The target is a GNAT family acetyltransferase from Parabasalia.

Target sequence: MLRHLTVRPGRFSDGDFVKTQIIKLSLLAEGFKTMPKIRGIDETWKKIINDPKSPVFIAEENGKPVCACTTSLNYQLHRGGEVLYIQELSVDESARKSGAGKAILEALEKYCKEKGIVAIDLTQPPPKSGYDEIRNKFYQKNGYELTGMGRTKEFQHNFVFE

Starting nanobody, numbered sequentially along its chain: EVQLVESGGGLVQAGGSLRLSCAASGSTSNLYDEGWYRQAPGKQRVVVASITSFFFTEYSNSVKGRFTISRDNAKNTVYLQMNSLKPEDTAVYYCWLELRNDAKYWGQGTQVTVSS

Folding the sequences together gives this model.
């Protein structure tokens, strides 16, 4: 039986799913041994949902959420327009190899065409192991080109452990 | 707060067309989903068509290929183009809208009557 994948906007009531996915993504990206908590995650979720510049995309398989993607919209002078930035994209383990990640990218692209958004950008964390190879292949396969390096200066560290 | 006002209903002969409009007052920049339900006499209100803020559409099987939902963001208005109308399409049509904060709104309805 073919899996039925749909993509919809995120809403406030998706919070438990989205927050869980972002924590799981952080575990993998940071190499933590135990599940972290994120100080301020609830307050940040409220801000995202109330901000039209912070669209959230949810992929569902057979009516059940299986992928979350948080984004932000920013103007870029050198692009001459608005750019959609992928903040986080996490596919639940139960739906890996289902095409849910690609379905999200197709929805982002449709959204961008309808809104006149001129590009989609993202930053991946620096490679720590071979795990980033899968993410690199995923984005490259879908037409996302590597264009530069990111830099970070952290003022607060909000990962917390019990 | 959002208020929804439907227009464009009326009497039409079978095979004809109508275009319903639903104008929203207030901001829909935080839109989650919107669309049309209908309620035939003596029946329950059922979904007809929906469109997300990402422009993905869904239709009930009874209207696929005949009805088209669309949105004009500049006018804050959603439309339902109804072609090849049948007597069984006779109903009160309600627009509805949900915001990303889970707030939900309904219009008061517009009558569509399709004569044979």
């Amino acid at each position: 039986m073919l899996r039925h994948l749909t993509v919809r906007p995120g809403r406030f009531s998706d919070g438990d799913f989205v927050k869980t996915q972002i924590i799981k993504l952080s575990l993998l990206a940071e190499g933590f041994k135990t599940m972290p908590k994120i100080r301020g995650i609830d307050e940040t979720w409220k801000k995202i949902i109330n901000d039209p510049k912070s669209p959230v995309f949810i992929a569902e398989e057979n009516g059940k959420p299986v992928c979350a993607c948080t984004t932000s919209l920013n103007y870029q002078l050198h692009r001459g327009g608005e750019v959609l930035y992928i903040q986080e994209l996490s596919v639940d383990e139960s739906a890996r190899k289902s095409g849910a990640g690609k379905a999200i990218l197709e929805a982002l692209e449709k959204y961008c065409k309808e809104k006149g958004i001129v590009a989609i950008d993202l930053t991946q964390p620096p490679p720590k192991s071979g795990y980033d190879e899968i993410r690199n292949k995923f984005y490259q396969k879908n037409g996302y080109e590597l264009t530069g390096m990111g830099r970070t200066k952290e003022f607060q560290h909000n990962f917390v452990f019990e | 707060e959002v208020q929804l006002v439907e227009s464009g209903g009326g009497l039409v002969q079978a095979g004809g067309s109508l275009r319903l409009s639903c104008a929203a007052s207030g901001s829909t920049s935080n839109l989650y989903d919107e669309g049309w339900y209908r309620q035939a006499p003596g029946k329950q209100r059922v979904v007809v068509a929906s469109i997300t803020s990402f422009f993905f559409t869904e239709y009930s099987n009874s209207v696929k290929g005949r009805f088209t939902i669309s949105r004009d963001n500049a006018k804050n208005t959603v439309y339902l183009q109804m072609n090849s109308l049948k007597p069984e399409d006779t109903a009160v049509y309600y627009c509805w809208l949900e915001l990303r904060n889970d707030a939900k709104y309904w219009g008061q309805g517009t009558q569509v009557t399709v004569s044979s």

Every structure and binding outcome here is predicted by computation, not measured.

## Mutant 1: T52D

True or false: does T52D make the nanobody a weaker binder?

Result: False, it is predicted to bind more strongly, and becomes the current lead. In the binder's CDR2 loop, Asp52 rests against target Pro9 just as threonine did, while binder Phe56 loses touch with target Val7. These contacts don't explain the gain.

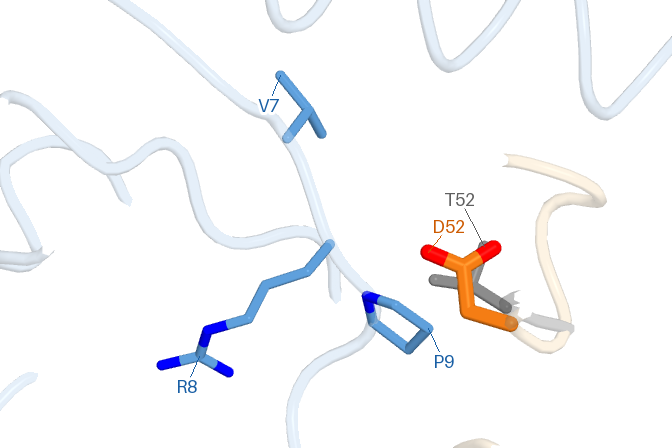
T52D beside target Val7, Arg8 and Pro9, with the old side chain gray, the new one orange and target residues blue. The close-ups each come from a single predicted structure, whose polar contacts are dashed; some don't hold up in repeat predictions, and the text doesn't count them.

## Mutant 2: F56V/E98R

Is F56V/E98R likely to improve, impair or maintain binding?

Result: Predicted binding improves, and both substitutions are kept. The binder's smaller Val56 gives up contact with target Lys110. In CDR3, Arg98 replaces a salt bridge to target Arg11 with a nearby like charge, normally a penalty. However, binder Asp102 now pairs with Arg11, which may compensate.

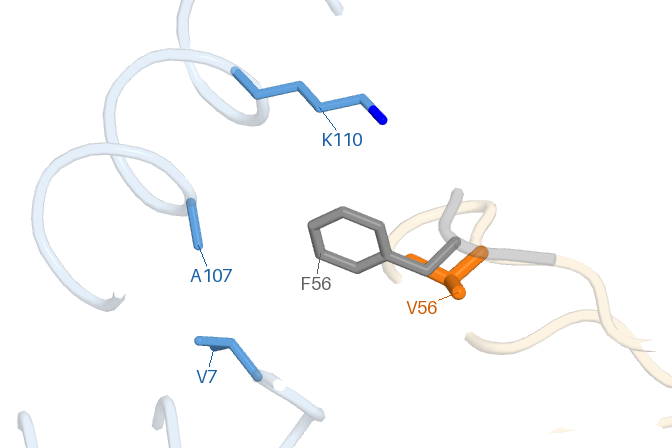
F56V with target Val7, Ala107 and Lys110.

## Mutant 3: D52E/R98H

Would D52E/R98H help or hurt the interaction?

Result: It is predicted to hurt badly. Binder Glu52 still meets target Pro9, His98 makes no lasting contact, and binder Tyr32 gains a hydrogen bond to the Pro9 backbone. The salt bridge from binder Asp102 to target Arg11 disappears, which may contribute, but neither substitution can be blamed alone.

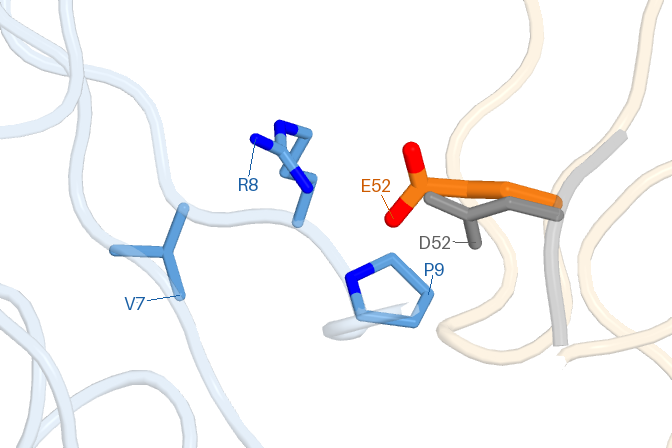
D52E near target Val7, Arg8 and Pro9.

## Mutant 4: S29D/N30G/R100S

Would S29D/N30G/R100S count as affinity maturation?

Result: No, predicted affinity erodes sharply, and the mutant cannot be placed reliably on the target. In the current lead, Ser29 grazes target Pro52, Asn30 hydrogen bonds to the backbone of target Ile49, and the Arg100 side chain bonds to the target backbone at Ile48, Asp51 and Ser54. Serine is too short to reproduce that arginine network, a plausible cause among the three changes.

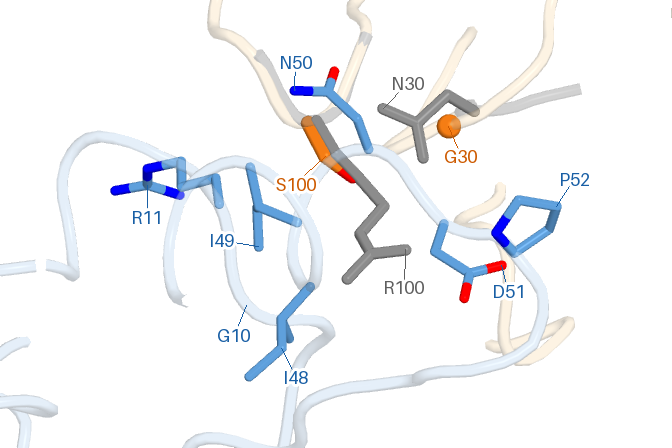
R100S and N30G with target Gly10, Arg11 and Ile48 through Pro52.

## Mutant 5: F54W

Does F54W affect how the nanobody binds?

Result: It seems to: modelled binding weakens. Binder Phe54 nestles against target Arg8, Pro9, Phe57 and Tyr111. Tryptophan keeps those partners and adds target Val7, and binder Tyr32 gains a bond to the Pro9 backbone, but binder Arg100 loses its bond to target Ile48. The larger ring may nudge the nanobody out of its preferred seating.

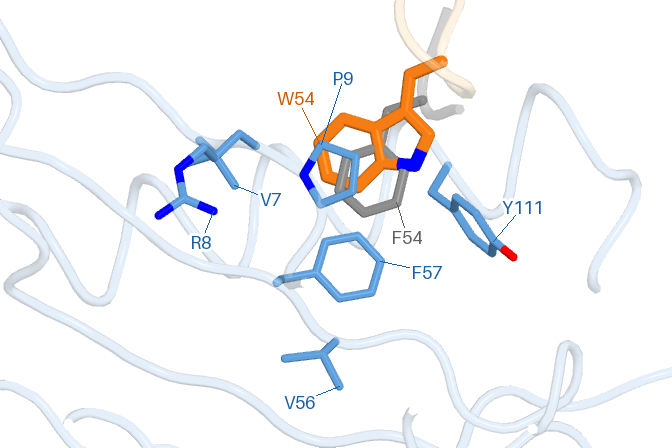
F54W among target Val7, Arg8, Pro9, Val56, Phe57 and Tyr111.

## Mutant 6: Y32L/D52P/F54L

Does Y32L/D52P/F54L strengthen binding?

Result: No, computed binding gets far weaker, with no dependable bound structure. The binder's Tyr32, in CDR1, had hydrogen bonded to target Arg8 and Arg11 while lying across Pro9 through Arg11. Leucine cannot make those bonds. The binder also loses its Phe54 ring, and proline may distort CDR2, so the damage could be shared.

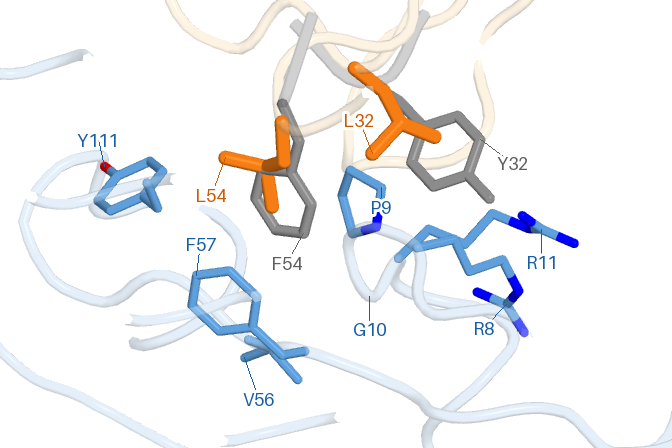
F54L and Y32L with target Arg8 through Arg11, Phe57 and Tyr111.

## Mutant 7: D52F/D102Y

Is it true that D52F/D102Y makes a weaker binder?

Result: True, it is predicted to be much weaker, and no convincing complex emerges. Binder Asp102 had paired with target Arg11 and hydrogen bonded to both the side chain and backbone of target Ser13. Tyrosine lacks that charge and compact shape, while phenylalanine at binder position 52 may crowd target Pro9.

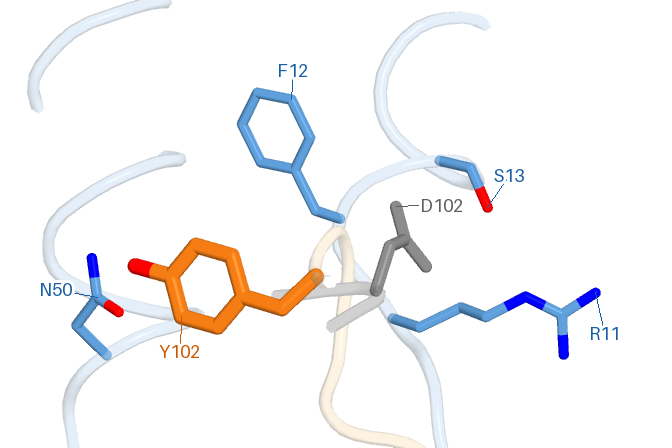
D102Y laid onto the earlier design's pose, with target Arg11, Phe12, Ser13 and Asn50.

## Mutant 8: S29G/R100P/D102E

Should we expect S29G/R100P/D102E to improve, impair or maintain binding?

Result: It is expected to impair binding severely, leaving the bound arrangement uncertain. Binder Arg100 had also made a backbone-to-backbone hydrogen bond with target Phe12. Proline has neither arginine's reach nor a backbone NH, so it could disrupt both kinds of contact. The binder's longer Glu102 and more flexible Gly29 may add to the cost.

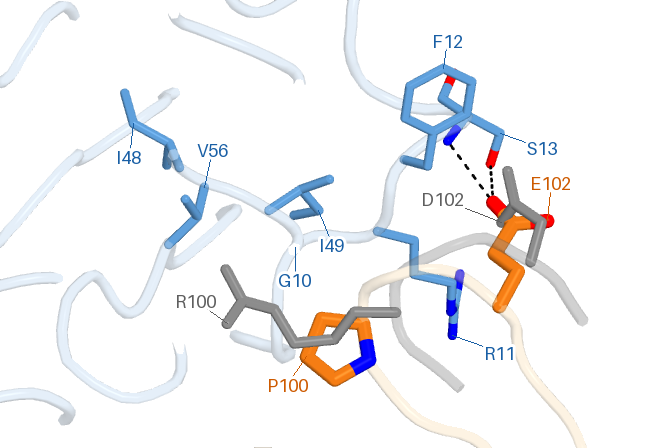
R100P and D102E with target Gly10 through Ser13, Ile48 and Ile49.

## Mutant 9: F54Y/F55Y

Would F54Y/F55Y help or hurt at the interface?

Result: Hurt, according to the prediction. Binder Tyr54 retains the phenylalanine's partners and adds a hydrogen bond to the backbone of target Val56. Binder Tyr55 leans on target Glu114, which Phe55 only brushed. The added contacts don't account for a loss, though moving hydroxyl groups out of water can cost more than they earn.

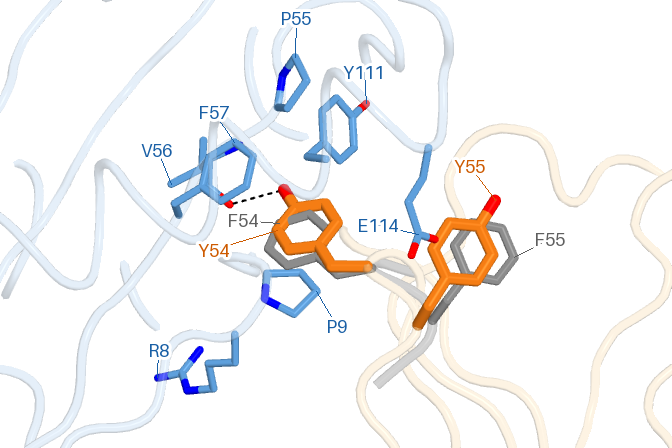
F54Y and F55Y with target Arg8, Pro9, Val56, Phe57, Tyr111 and Glu114.

## Mutant 10: D52L/R98Q/R100H

Is D52L/R98Q/R100H an affinity-maturing change?

Result: No, computed affinity falls steeply, and the model settles on no trustworthy placement. Histidine probably cannot span the target backbone sites that binder Arg100 held. The binder also changes beside target Pro9 and Arg11, through Leu52 and Gln98, so the cause is not isolated.

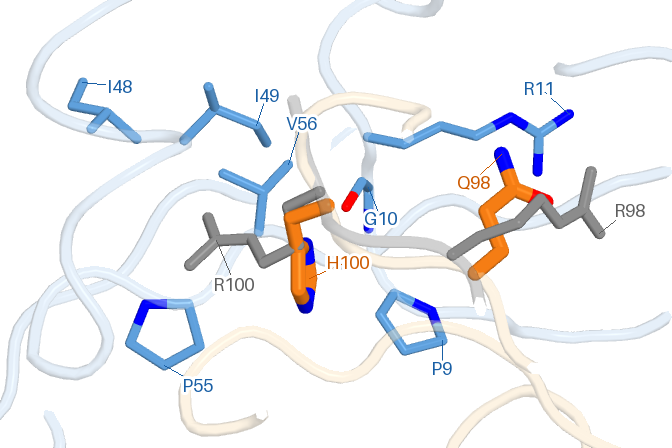
R100H and R98Q with target Pro9 through Arg11, Ile48 and Ile49.

## Mutant 11: N30T/D33A/R98Q

Does N30T/D33A/R98Q make a difference to binding?

Result: It seems to: predicted binding improves, and this mutant becomes the current lead. Binder Thr30 gives up asparagine's hydrogen bond to target Ile49, stays against Asn50 and now touches target Pro52, where binder Ser29 also settles closer. Neutral Gln98 removes the binder's positive charge beside target Arg11, while binder position 33 has no lasting contact before or after. Snugger packing and less repulsion could both contribute.

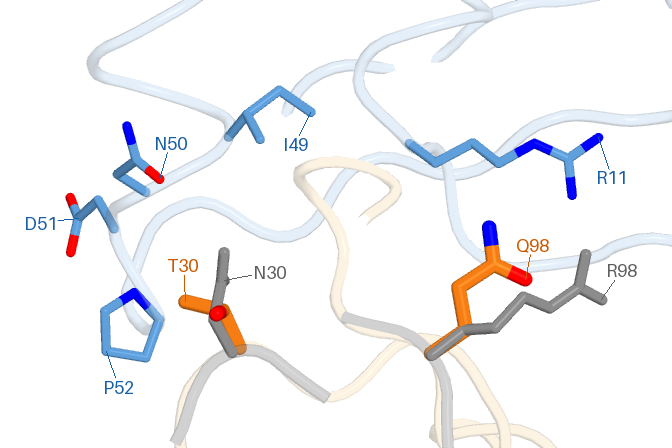
N30T and R98Q with target Arg11 and Ile49 through Pro52.

## Mutant 12: N101S

Does N101S tighten the nanobody's hold on the target?

Result: No, modelled binding stays about the same, and the substitution is not kept. Binder Asn101 only skims target Phe12, Ile49 and Asn50, and serine does likewise. Either small polar side chain seems acceptable here.

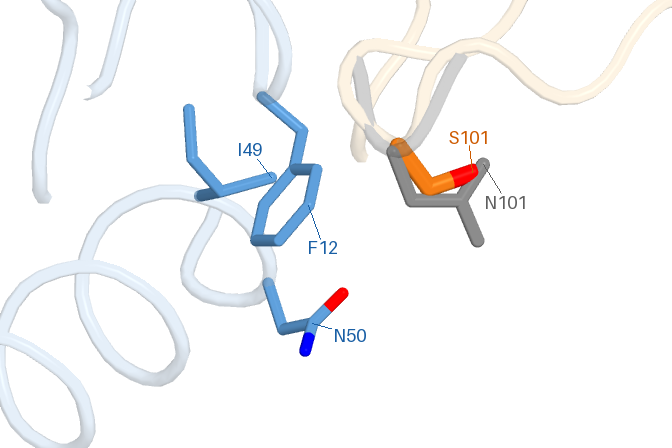
N101S near target Phe12, Ile49 and Asn50.

## Mutant 13: E34I/T57L

True or false: does E34I/T57L weaken the binder?

Result: False; its predicted binding barely shifts, and the current lead stands. Neither binder position, 34 in CDR1 or 57 in CDR2, consistently touches the target before or after, so the new hydrophobic side chains appear to have nothing on it to grip.

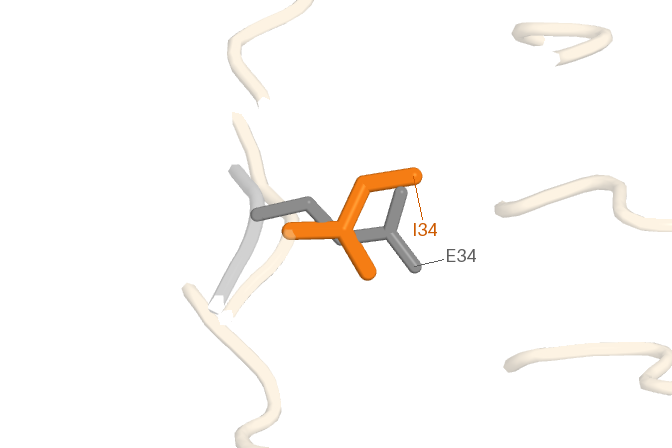
E34I, with no target residue close enough to draw.

## Mutant 14: E58K

Will E58K improve, impair or maintain binding?

Result: It is expected to maintain binding, and is not carried forward. This binder CDR2 position stays clear of the target with either charge. Binder Asp102 stops resting against target Phe12, at no evident cost.

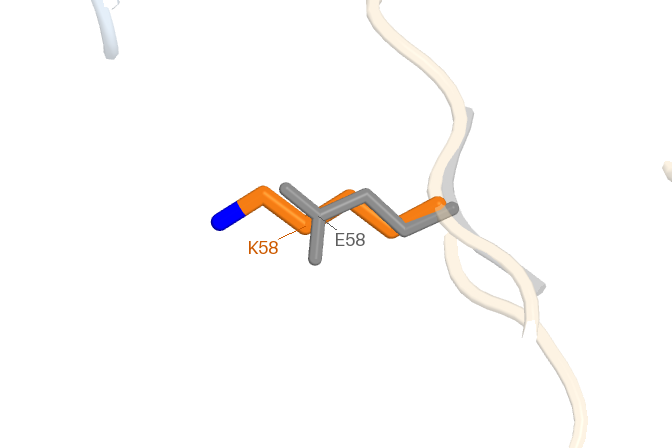
E58K, with no target residue near enough to show.

## Mutant 15: S29A/E58K

Would S29A/E58K help or hurt the interaction?

Result: Neither, really, in the prediction, so the current lead is unchanged. Binder Ala29 sits against target Pro52 as serine did, and binder Lys58 again finds no regular partner on the target.

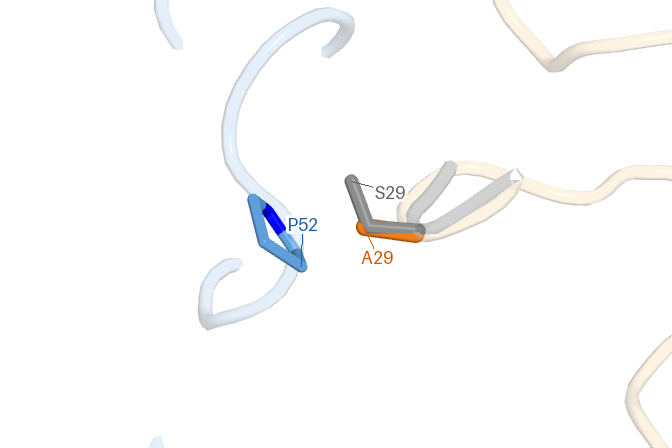
S29A beside target Pro52.

## Mutant 16: Y32K

Would Y32K mature the binder's affinity?

Result: No, predicted affinity drops heavily, and no reliable binding mode remains. Binder Tyr32 had supplied a ring over target Pro9, Gly10 and Arg11, plus hydrogen bonds to Arg8 and Arg11. Lysine removes that flat surface and would put a positive charge near both arginines, probably a poor match in shape and charge alike.

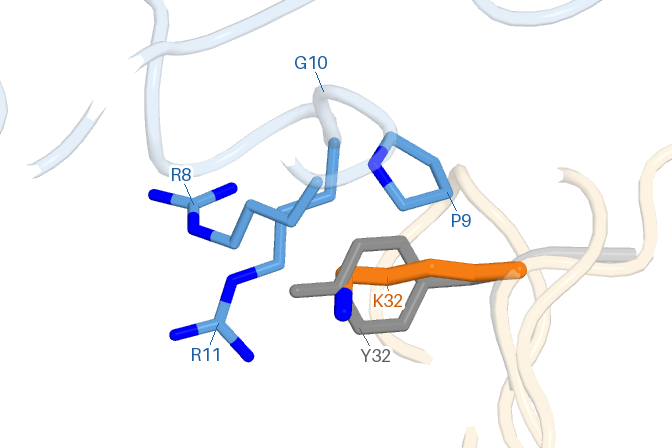
Y32K with target Arg8, Pro9, Gly10 and Arg11.

## Mutant 17: S29A

Does S29A on its own affect binding?

Result: It doesn't appear to: computed binding is about level, and serine stays. Either side chain at binder position 29 contacts target Pro52, suggesting that the hydroxyl adds little.

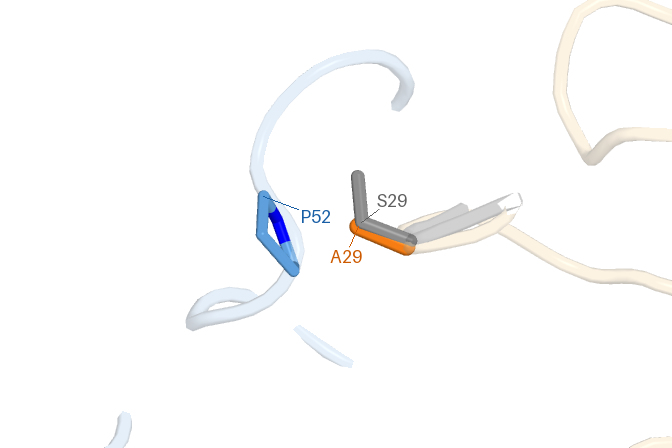
S29A next to target Pro52.

## Mutant 18: R100E/N101L

Does R100E/N101L strengthen binding to the target?

Result: No, predicted binding is far weaker, with no credible docked structure. Binder Arg100 had bonded to the target backbone at Ile48, Asp51 and Ser54, and glutamate cannot donate hydrogen bonds to backbone carbonyls as arginine does. That seems the likelier cause, since binder Asn101 made only glancing contact, though leucine could contribute.

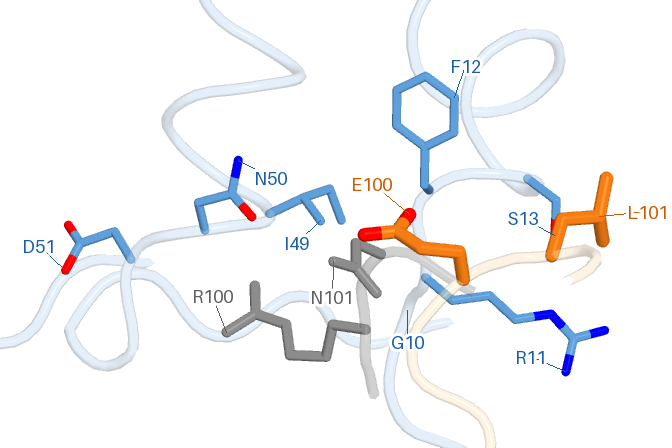
R100E and N101L laid onto the earlier design's pose, with target Gly10 through Ser13 and Ile49 through Asp51.

## What this target wants

The best design is mutant 11, which differs from the start by N30T/D33A/T52D/F56V/E98Q. It is predicted to bind far better than the starting nanobody, with moderate confidence in the modelled interface.

Final sequence: EVQLVESGGGLVQAGGSLRLSCAASGSTSTLYAEGWYRQAPGKQRVVVASIDSFFVTEYSNSVKGRFTISRDNAKNTVYLQMNSLKPEDTAVYYCWLQLRNDAKYWGQGTQVTVSS

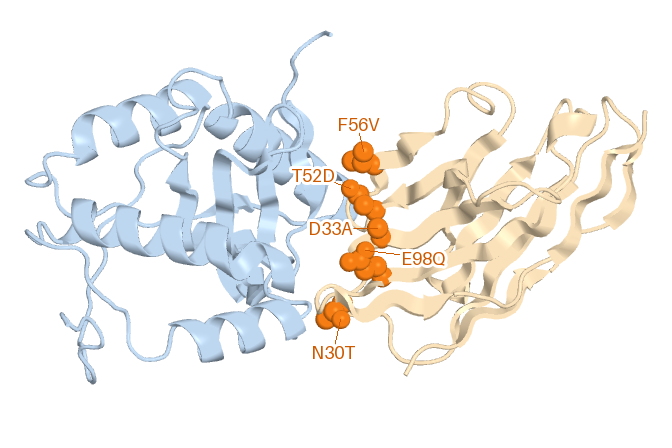
The final complex, with the target pale blue, the binder pale orange and side chains that differ from the start as orange spheres.

The predictions favor an interface carried by four binder residues. Tyr32 offers a ring and hydrogen bonds to target Arg8 through Arg11. Phe54 fits a plain aromatic ring against target Pro9, Phe57 and Tyr111. Arg100 provides a long hydrogen bond donor for the target backbone at Ile48, Asp51 and Ser54, and Asp102 a short acceptor for target Ser13. Single substitutions support the first two choices, while the other two change only in combinations, all of which fare far worse.

Around this core, the predictions favor a binder with serine or alanine at 29, aspartate at 52, and Thr30, Ala33 and Gln98 as a group. Position 56 need not be aromatic, and the substitutions tried at 34, 57 and 58, like serine at 101, matter little. They argue against lysine at 32, a bulkier ring at 54, and replacing Arg100 or Asp102. They also warn against chasing contacts for their own sake: both F54W and F54Y/F55Y touch the target in new ways, yet lower predicted binding.